# Nanobody design against ribosomal protein bS6

The target was bS6, a protein of the small ribosomal subunit, from a bacterium of the Patescibacteria group.

Target sequence: MRKYRLILVLKSDIKKEEKQKLLDDVKKWAGKISEEKVEEIGEKKFAYTIKHEKKGDYVMIRFSSERVEGDLEKRILMQNSVLRHLLIRD

The site lay on the target's strands, where hydrophobic I7, V9, I41, L86 and I88 sat among R5, K44, Y58, R84 and H85. An adjoining loop carried A47, Y48 and I50.

Starting nanobody: DVQLQASGGGSVQAGGSLRLSCVASQNISRFDSIGWYRQVPGSQRERVALIFYELPVYAGSVEGRFTISRDNAKNSIYLQMNNLKPEDSAVYYCRANSGRDYWGQGTQVTVSS

Folding the sequences together gives this model.
């Protein structure tokens, strides 16, 4: 088992229901995971615009997995509500 | 091309402090991430601390002891390392990422007990 952190930078105007669905989907796309924990970091302004946005809503998902599904990041990149992401293996 | 110049390494007793600096040849605020890695001989480089789109991220082993900071006017990042331990001894590398990796030259940190 390896520990991961997935940081998502979301559009700050994302609706609560849309955000929750996205977070649920991301956990499913990661595959077999355990000990998942969602940390709401909050809104931050960017030094430069990202996809025409001047700020973003930062969320960190911590989880354990033996192997993260290979298409996780590809699926995240397809989401209009995700401005940027970073997957970290601890 | 981006050039990164790391400095500030040295020798210190356990419990001591050091401050690393990294100067970039370009505006650092446009990188997706910028930060520090370290490497002991025989091991892969490991992430120590980075700034990802305004969010500082730390390795668990250094959280609470190390602080990464950025000075955009000087195109520089810093790593304040407090309460240093012998296991922090390594070559420290500055890294910037903006679609591709840019690495600085390493700076040696040696912590003696």
């Amino acid at each position: 088992m390896r520990k991961y952190r997935l940081i998502l930078v979301l559009k700050s105007d994302i609706k609560k229901e849309e955000k929750q669905k996205l977070l649920d989907d991301v956990k499913k796309w990661a595959g077999k995971i355990s000990e998942e924990k969602v940390e709401e970091i909050g809104e931050k302004k960017f030094a430069y615009t990202i996809k025409h946005e001047k700020k973003g809503d930062y969320v960190m998902i911590r989880f354990s997995s033996e192997r993260v599904e290979g298409d996780l990041e590809k699926r995240i990149l397809m989401q209009n509500s995700v401005l940027r992401h970073l997957l970290i293996r601890d | 091309d981006v050039q990164l110049q790391a400095s500030g390494g040295g020798s210190v007793q356990a419990g001591g402090s050091l401050r690393l600096s990294c100067v970039a040849s370009q505006n650092i605020s446009r990188f997706d991430s910028i930060g520090w890695y370290r490497q002991v001989p025989g091991s892969q480089r490991e992430r120590v601390a980075l700034i990802f789109y305004e969010l500082p991220v730390y390795a668990g082993s250094v959280e609470g002891r190390f602080t990464i900071s950025r000075d955009n006017a000087k195109n520089s990042i810093y790593l304040q390392m407090n309460n240093l331990k012998p296991e922090d001894s390594a070559v420290y590398y500055c890294r910037a990422n903006s679609g591709r990796d840019y690495w600085g030259q390493g700076t040696q940190v040696t912590v003696s007990s």

The nanobody met the strands mainly through CDR2, while CDR1 reached target Y48. Residues are numbered sequentially along each chain, not by an antibody scheme. All structures and effects described here were computed, and none was measured experimentally. Each candidate was made from, and compared with, the best design up to that point, called the parent sequence. Changes always refer to the nanobody.

## CDR2 and the strand surface

In R30I/F52Y, the changes replaced CDR1 R30, which rested on target Y48, and CDR2 F52, which lay against target I7, H85 and L86. Predicted affinity fell. No reliable pose emerged, so the contacts offered no explanation, though a hydroxyl could be costly to bury beside hydrophobic residues.

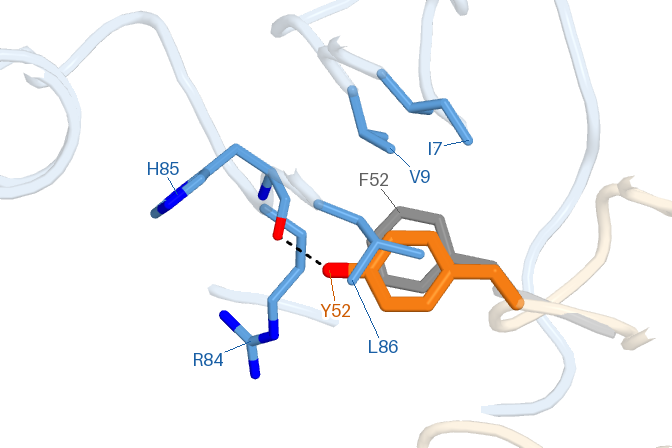
F52Y near target I7, H85 and L86, with the old side chain gray, the new one orange and target residues blue, as in all close-ups. These views use one predicted model apiece and draw its polar contacts as dashes; only those that persist from model to model count as bonds in the text.

F52M/E54I replaced the same ring along with CDR2 E54, which touched target K44 and hydrogen-bonded to the backbone of A47. This candidate was expected to be a much weaker binder. Its pose was also uncertain, and the loss of the flat ring could not be separated from the change at 54.

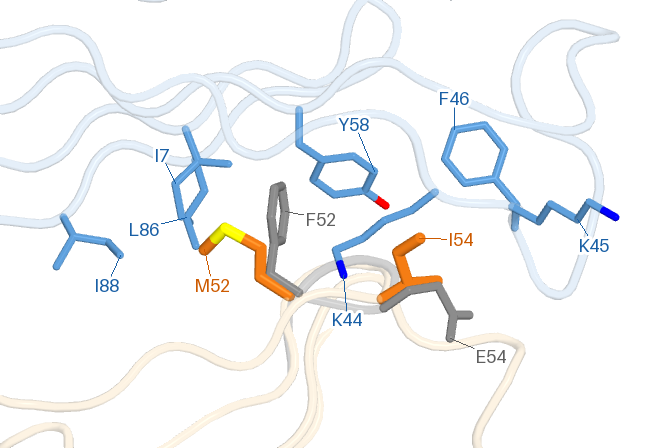
F52M/E54I laid onto the parent sequence's pose, near target I7, K44 and L86.

V57I/Y58I altered two CDR2 neighbors: V57 contacted target I88, and nanobody Y58 made a backbone hydrogen bond to target R5. Predicted affinity increased, and this became the parent sequence. I57 reached target I7 as well as I88, while I58 kept the backbone bond. The extra carbon at 57 plausibly filled hydrophobic space, although neither change was tested alone.

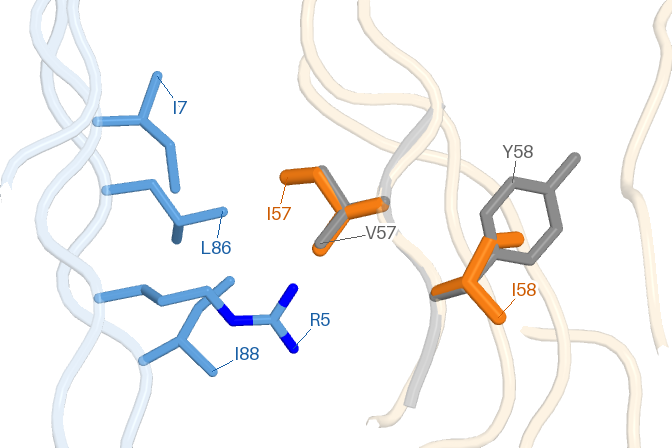
V57I/Y58I beside target R5, I7 and I88.

N27K/Y53W/E54D spanned two loops. N27 had hydrogen-bonded to target Y48, and Y53 had lain against target I50 and R84, with a hydrogen bond to R84 and a backbone bond to target Y58. E54 had contacted target K44, F46 and A47. Predicted affinity decreased. K27 only grazed Y48, W53 lost the bond to R84, and the shorter D54 retained only its bond to A47. These losses may have outweighed a new salt bridge between nanobody D32 and target R84.

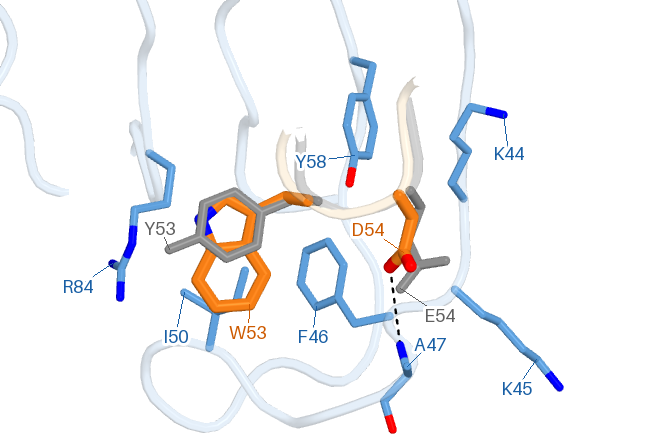
Y53W/E54D among target K44, A47, I50 and R84.

I57Y put an aromatic ring in place of the isoleucine lying on target I7 and I88. Predicted affinity fell sharply, and the complex could not be modelled with confidence. Since valine and isoleucine were both accommodated, tyrosine was probably too bulky or too polar here.

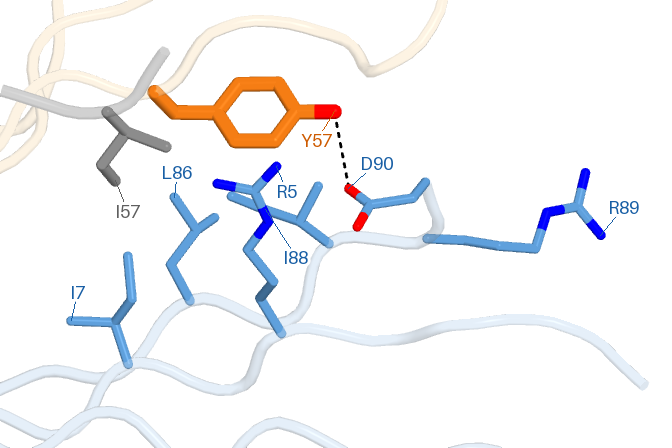
I57Y near target I7, L86 and I88.

## Around target K44 to Y48

R30L/E54G/S98T changed R30, on target Y48, and E54, against target K44, F46 and A47, together with CDR3 S98, which had no stable contact. Predicted affinity was essentially unchanged, and the parent sequence was retained. L30 still met Y48, whereas G54 and T98 made no lasting contacts. The glutamate therefore seemed dispensable, although a new hydrogen bond from nanobody D32 to target Y48 may have compensated.

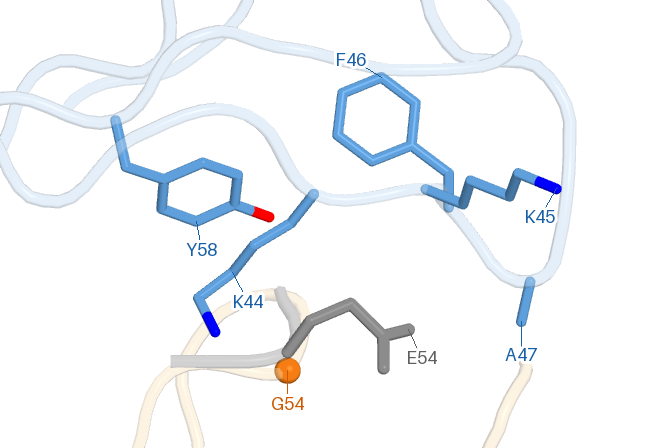
E54G beside target K44, F46 and A47.

E54N alone exchanged that glutamate, with its contacts from target K44 to A47, for a shorter, neutral amide. A large decrease in predicted affinity followed. N54 bonded to the backbone of target K45 instead of A47, and nanobody S29 and R30 both left target Y48. Given that glycine had been tolerated, lost charge was an unlikely sole cause. The new bond may have pulled the loops into a poorer position.

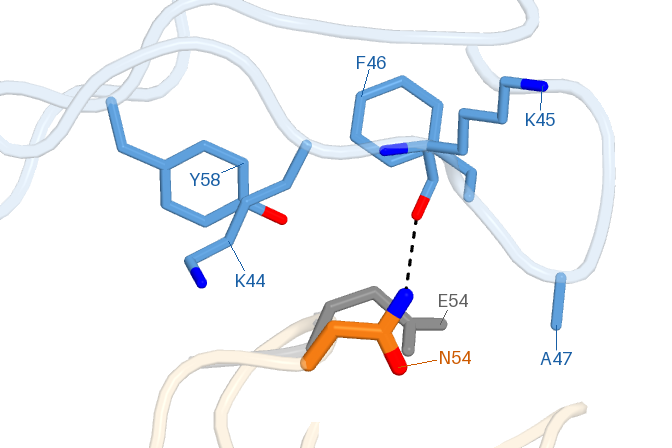
E54N beside target K44, K45 and A47.

S29A/F52L trimmed CDR1 S29, which touched target Y48, and replaced the ring lying on target I7, H85 and L86. The candidate was expected to be a weaker binder. It adopted a different pose, with A29 out of contact and L52 against target K44 and Y58. Leucine may have been too small to hold CDR2 in place, though S29A could also have contributed.

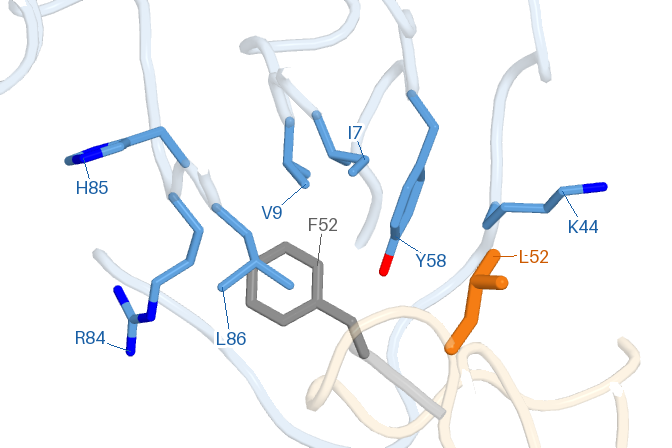
F52L with target I7, K44, Y58, H85 and L86.

R30S/I58S placed serines where R30 met target Y48 and where I58 bonded through its backbone to target R5. Predicted affinity fell. Both interactions survived, so the contacts did not account for the result.

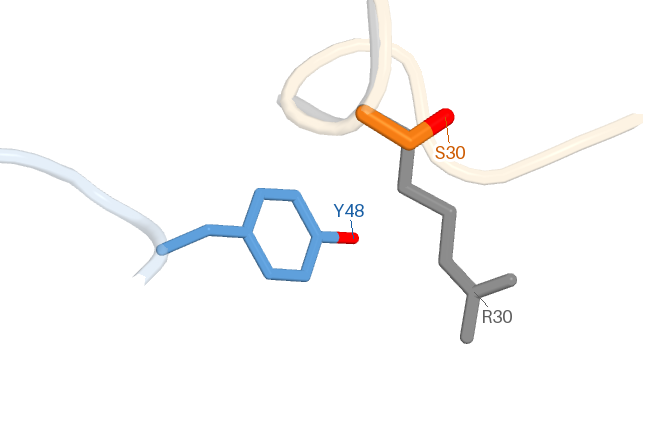
R30S beside target Y48.

## The center of the site and its CDR1 edge

F52W enlarged the ring that sat against target I7, H85 and L86. Predicted affinity rose, and the candidate became the parent sequence. W52 kept those partners and added target V9 and R84, suggesting that the broader indole covered this largely hydrophobic patch more fully. Nanobody D32 also gained a hydrogen bond to target Y48. The gain came despite nanobody S29 and R30 loosening from target Y48, and framework R47 from target I88.

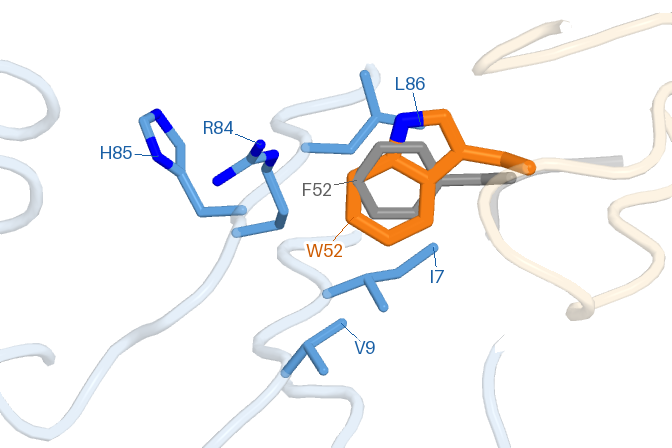
F52W among target I7, V9, R84, H85 and L86.

R30L replaced an arginine that now only brushed target Y48. Predicted affinity held steady, and the change was not kept. Leucine made equally marginal contact, consistent with a peripheral role.

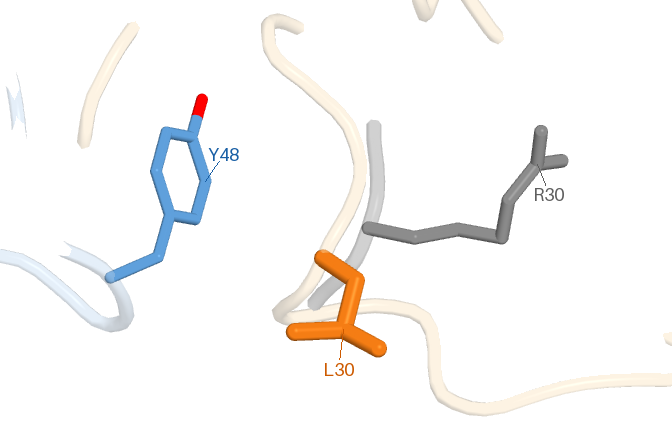
R30L near target Y48.

W52Y/I57V reduced two side chains: W52, spread over target I7, V9, R84, H85 and L86, and I57, on target I7 and I88. Predicted affinity decreased greatly. Y52 gained a hydrogen bond to the H85 backbone but lost I7, V9 and R84, while V57 lost I88. The new polar contact apparently could not repay the combined loss of hydrophobic coverage.

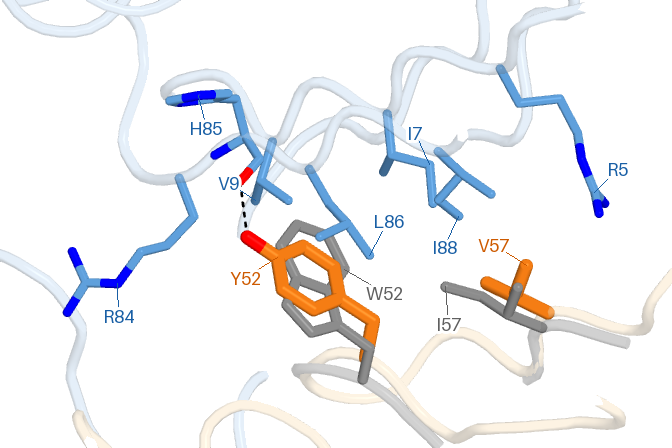
W52Y/I57V with target I7, V9, H85, L86 and I88.

S29H/E54L/L55A changed S29 and E54, both by now only lightly in contact with the target, and CDR2 L55, which nestled against target I7, I41 and Y58. A much weaker binder was expected. H29 met target A47, L54 met F46, and nanobody E63 formed a salt bridge with target R62, but A55 retained only target Y58. Losing the leucine's hydrophobic contacts was a likely cause, though it was not isolated.

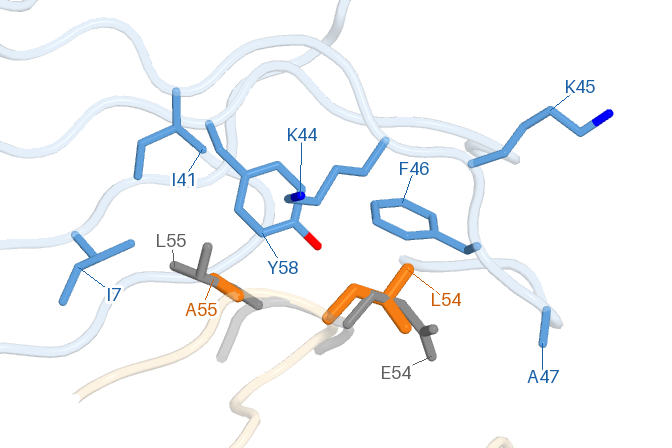
E54L/L55A near target I7, I41, F46 and Y58.

## The rim of the interface

F31M replaced a CDR1 ring that scarcely reached target Y48. There was no appreciable change in predicted affinity, and the parent sequence stood. M31 made no stable contact, so there seemed to be little to lose here.

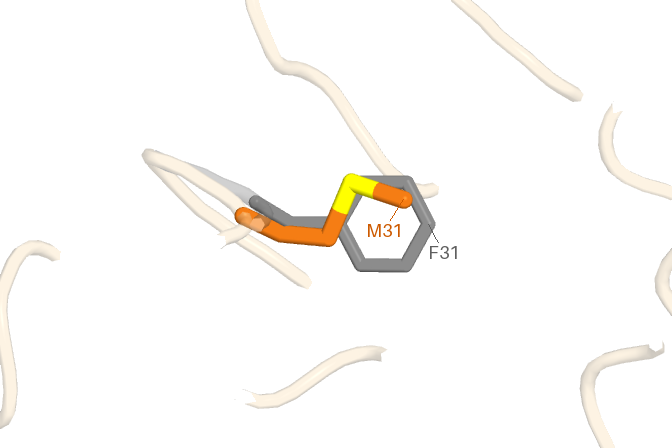
F31M, with no target residue close enough to be drawn.

R30L/E54G/R100G removed three charged side chains. R30 had skimmed target Y48, E54 had lightly touched target K44 to A47 and Y58, and CDR3 R100 had made no stable contact. Predicted affinity increased, and this became the parent sequence. L30 settled on target A47, G54 just grazed K44, and nanobody Y53 gained packing against target Y58. Glycine may have let CDR2 seat more closely. R30L alone had been neutral, so the gain probably needed at least one of the other changes.

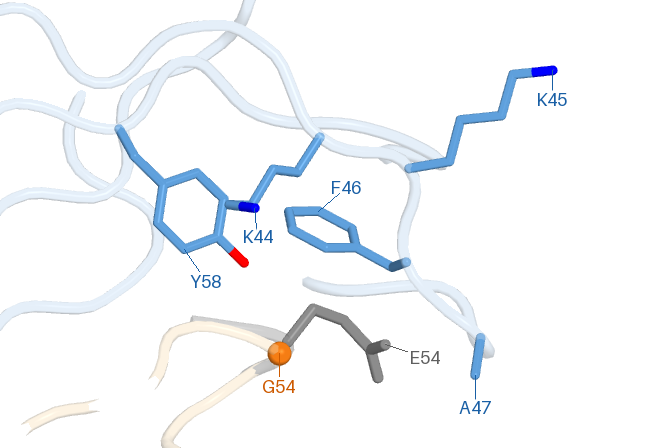
E54G near target K44, A47 and Y58.

F31M was then tried on this parent sequence, where F31 still made only glancing contact with target Y48. Predicted affinity stayed level, and the change was dropped. M31 was just as weakly engaged, again suggesting a minor position.

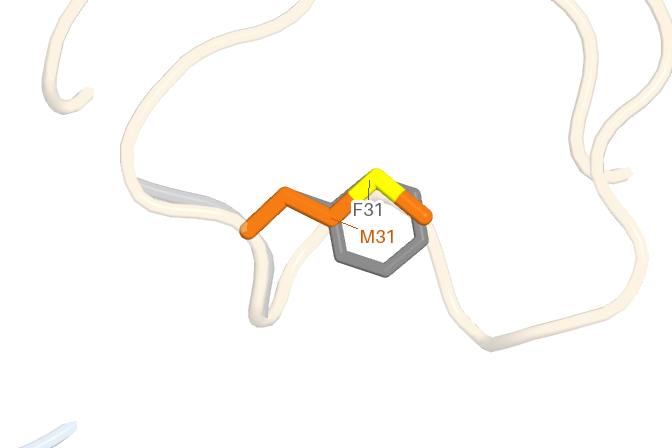
F31M in this background, with no target residue near enough to be drawn.

## What the target favors

The best design carried R30L/F52W/E54G/V57I/Y58I/R100G. It had a confidently modelled interface and was expected to be a much stronger binder than the starting nanobody.

Final sequence: DVQLQASGGGSVQAGGSLRLSCVASQNISLFDSIGWYRQVPGSQRERVALIWYGLPIIAGSVEGRFTISRDNAKNSIYLQMNNLKPEDSAVYYCRANSGGDYWGQGTQVTVSS

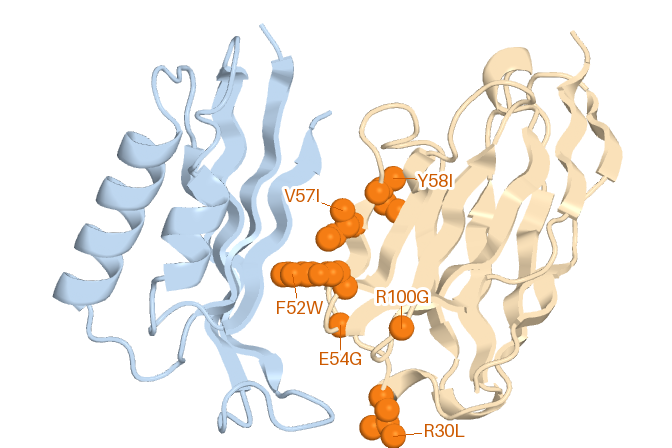
The final complex, with the target pale blue, the nanobody pale orange and side chains that differ from the start shown as orange spheres.

The predictions favored a hydrophobic CDR2 surface centered on target I7. The best-supported choice was tryptophan at nanobody position 52, covering target I7, V9, R84, H85 and L86. Leucine at 55 met target I7, I41 and Y58, and isoleucine at 57 spanned target I7 and I88. Around this core, nanobody Y53 packed against the target and hydrogen-bonded to R84, nanobody D32 bonded to target Y48, and the backbone at 58 bonded to target R5. Glycine was acceptable at 54, as was leucine at 30, and position 31 mattered little.

The predictions most directly disfavored tyrosine at 57 and asparagine at 54. Candidates with smaller residues at 52, tryptophan at 53, alanine at 55 or serine at 58 also lost predicted affinity, though always alongside other changes. New salt bridges and hydrogen bonds did not rescue candidates that gave up hydrophobic contact at the center.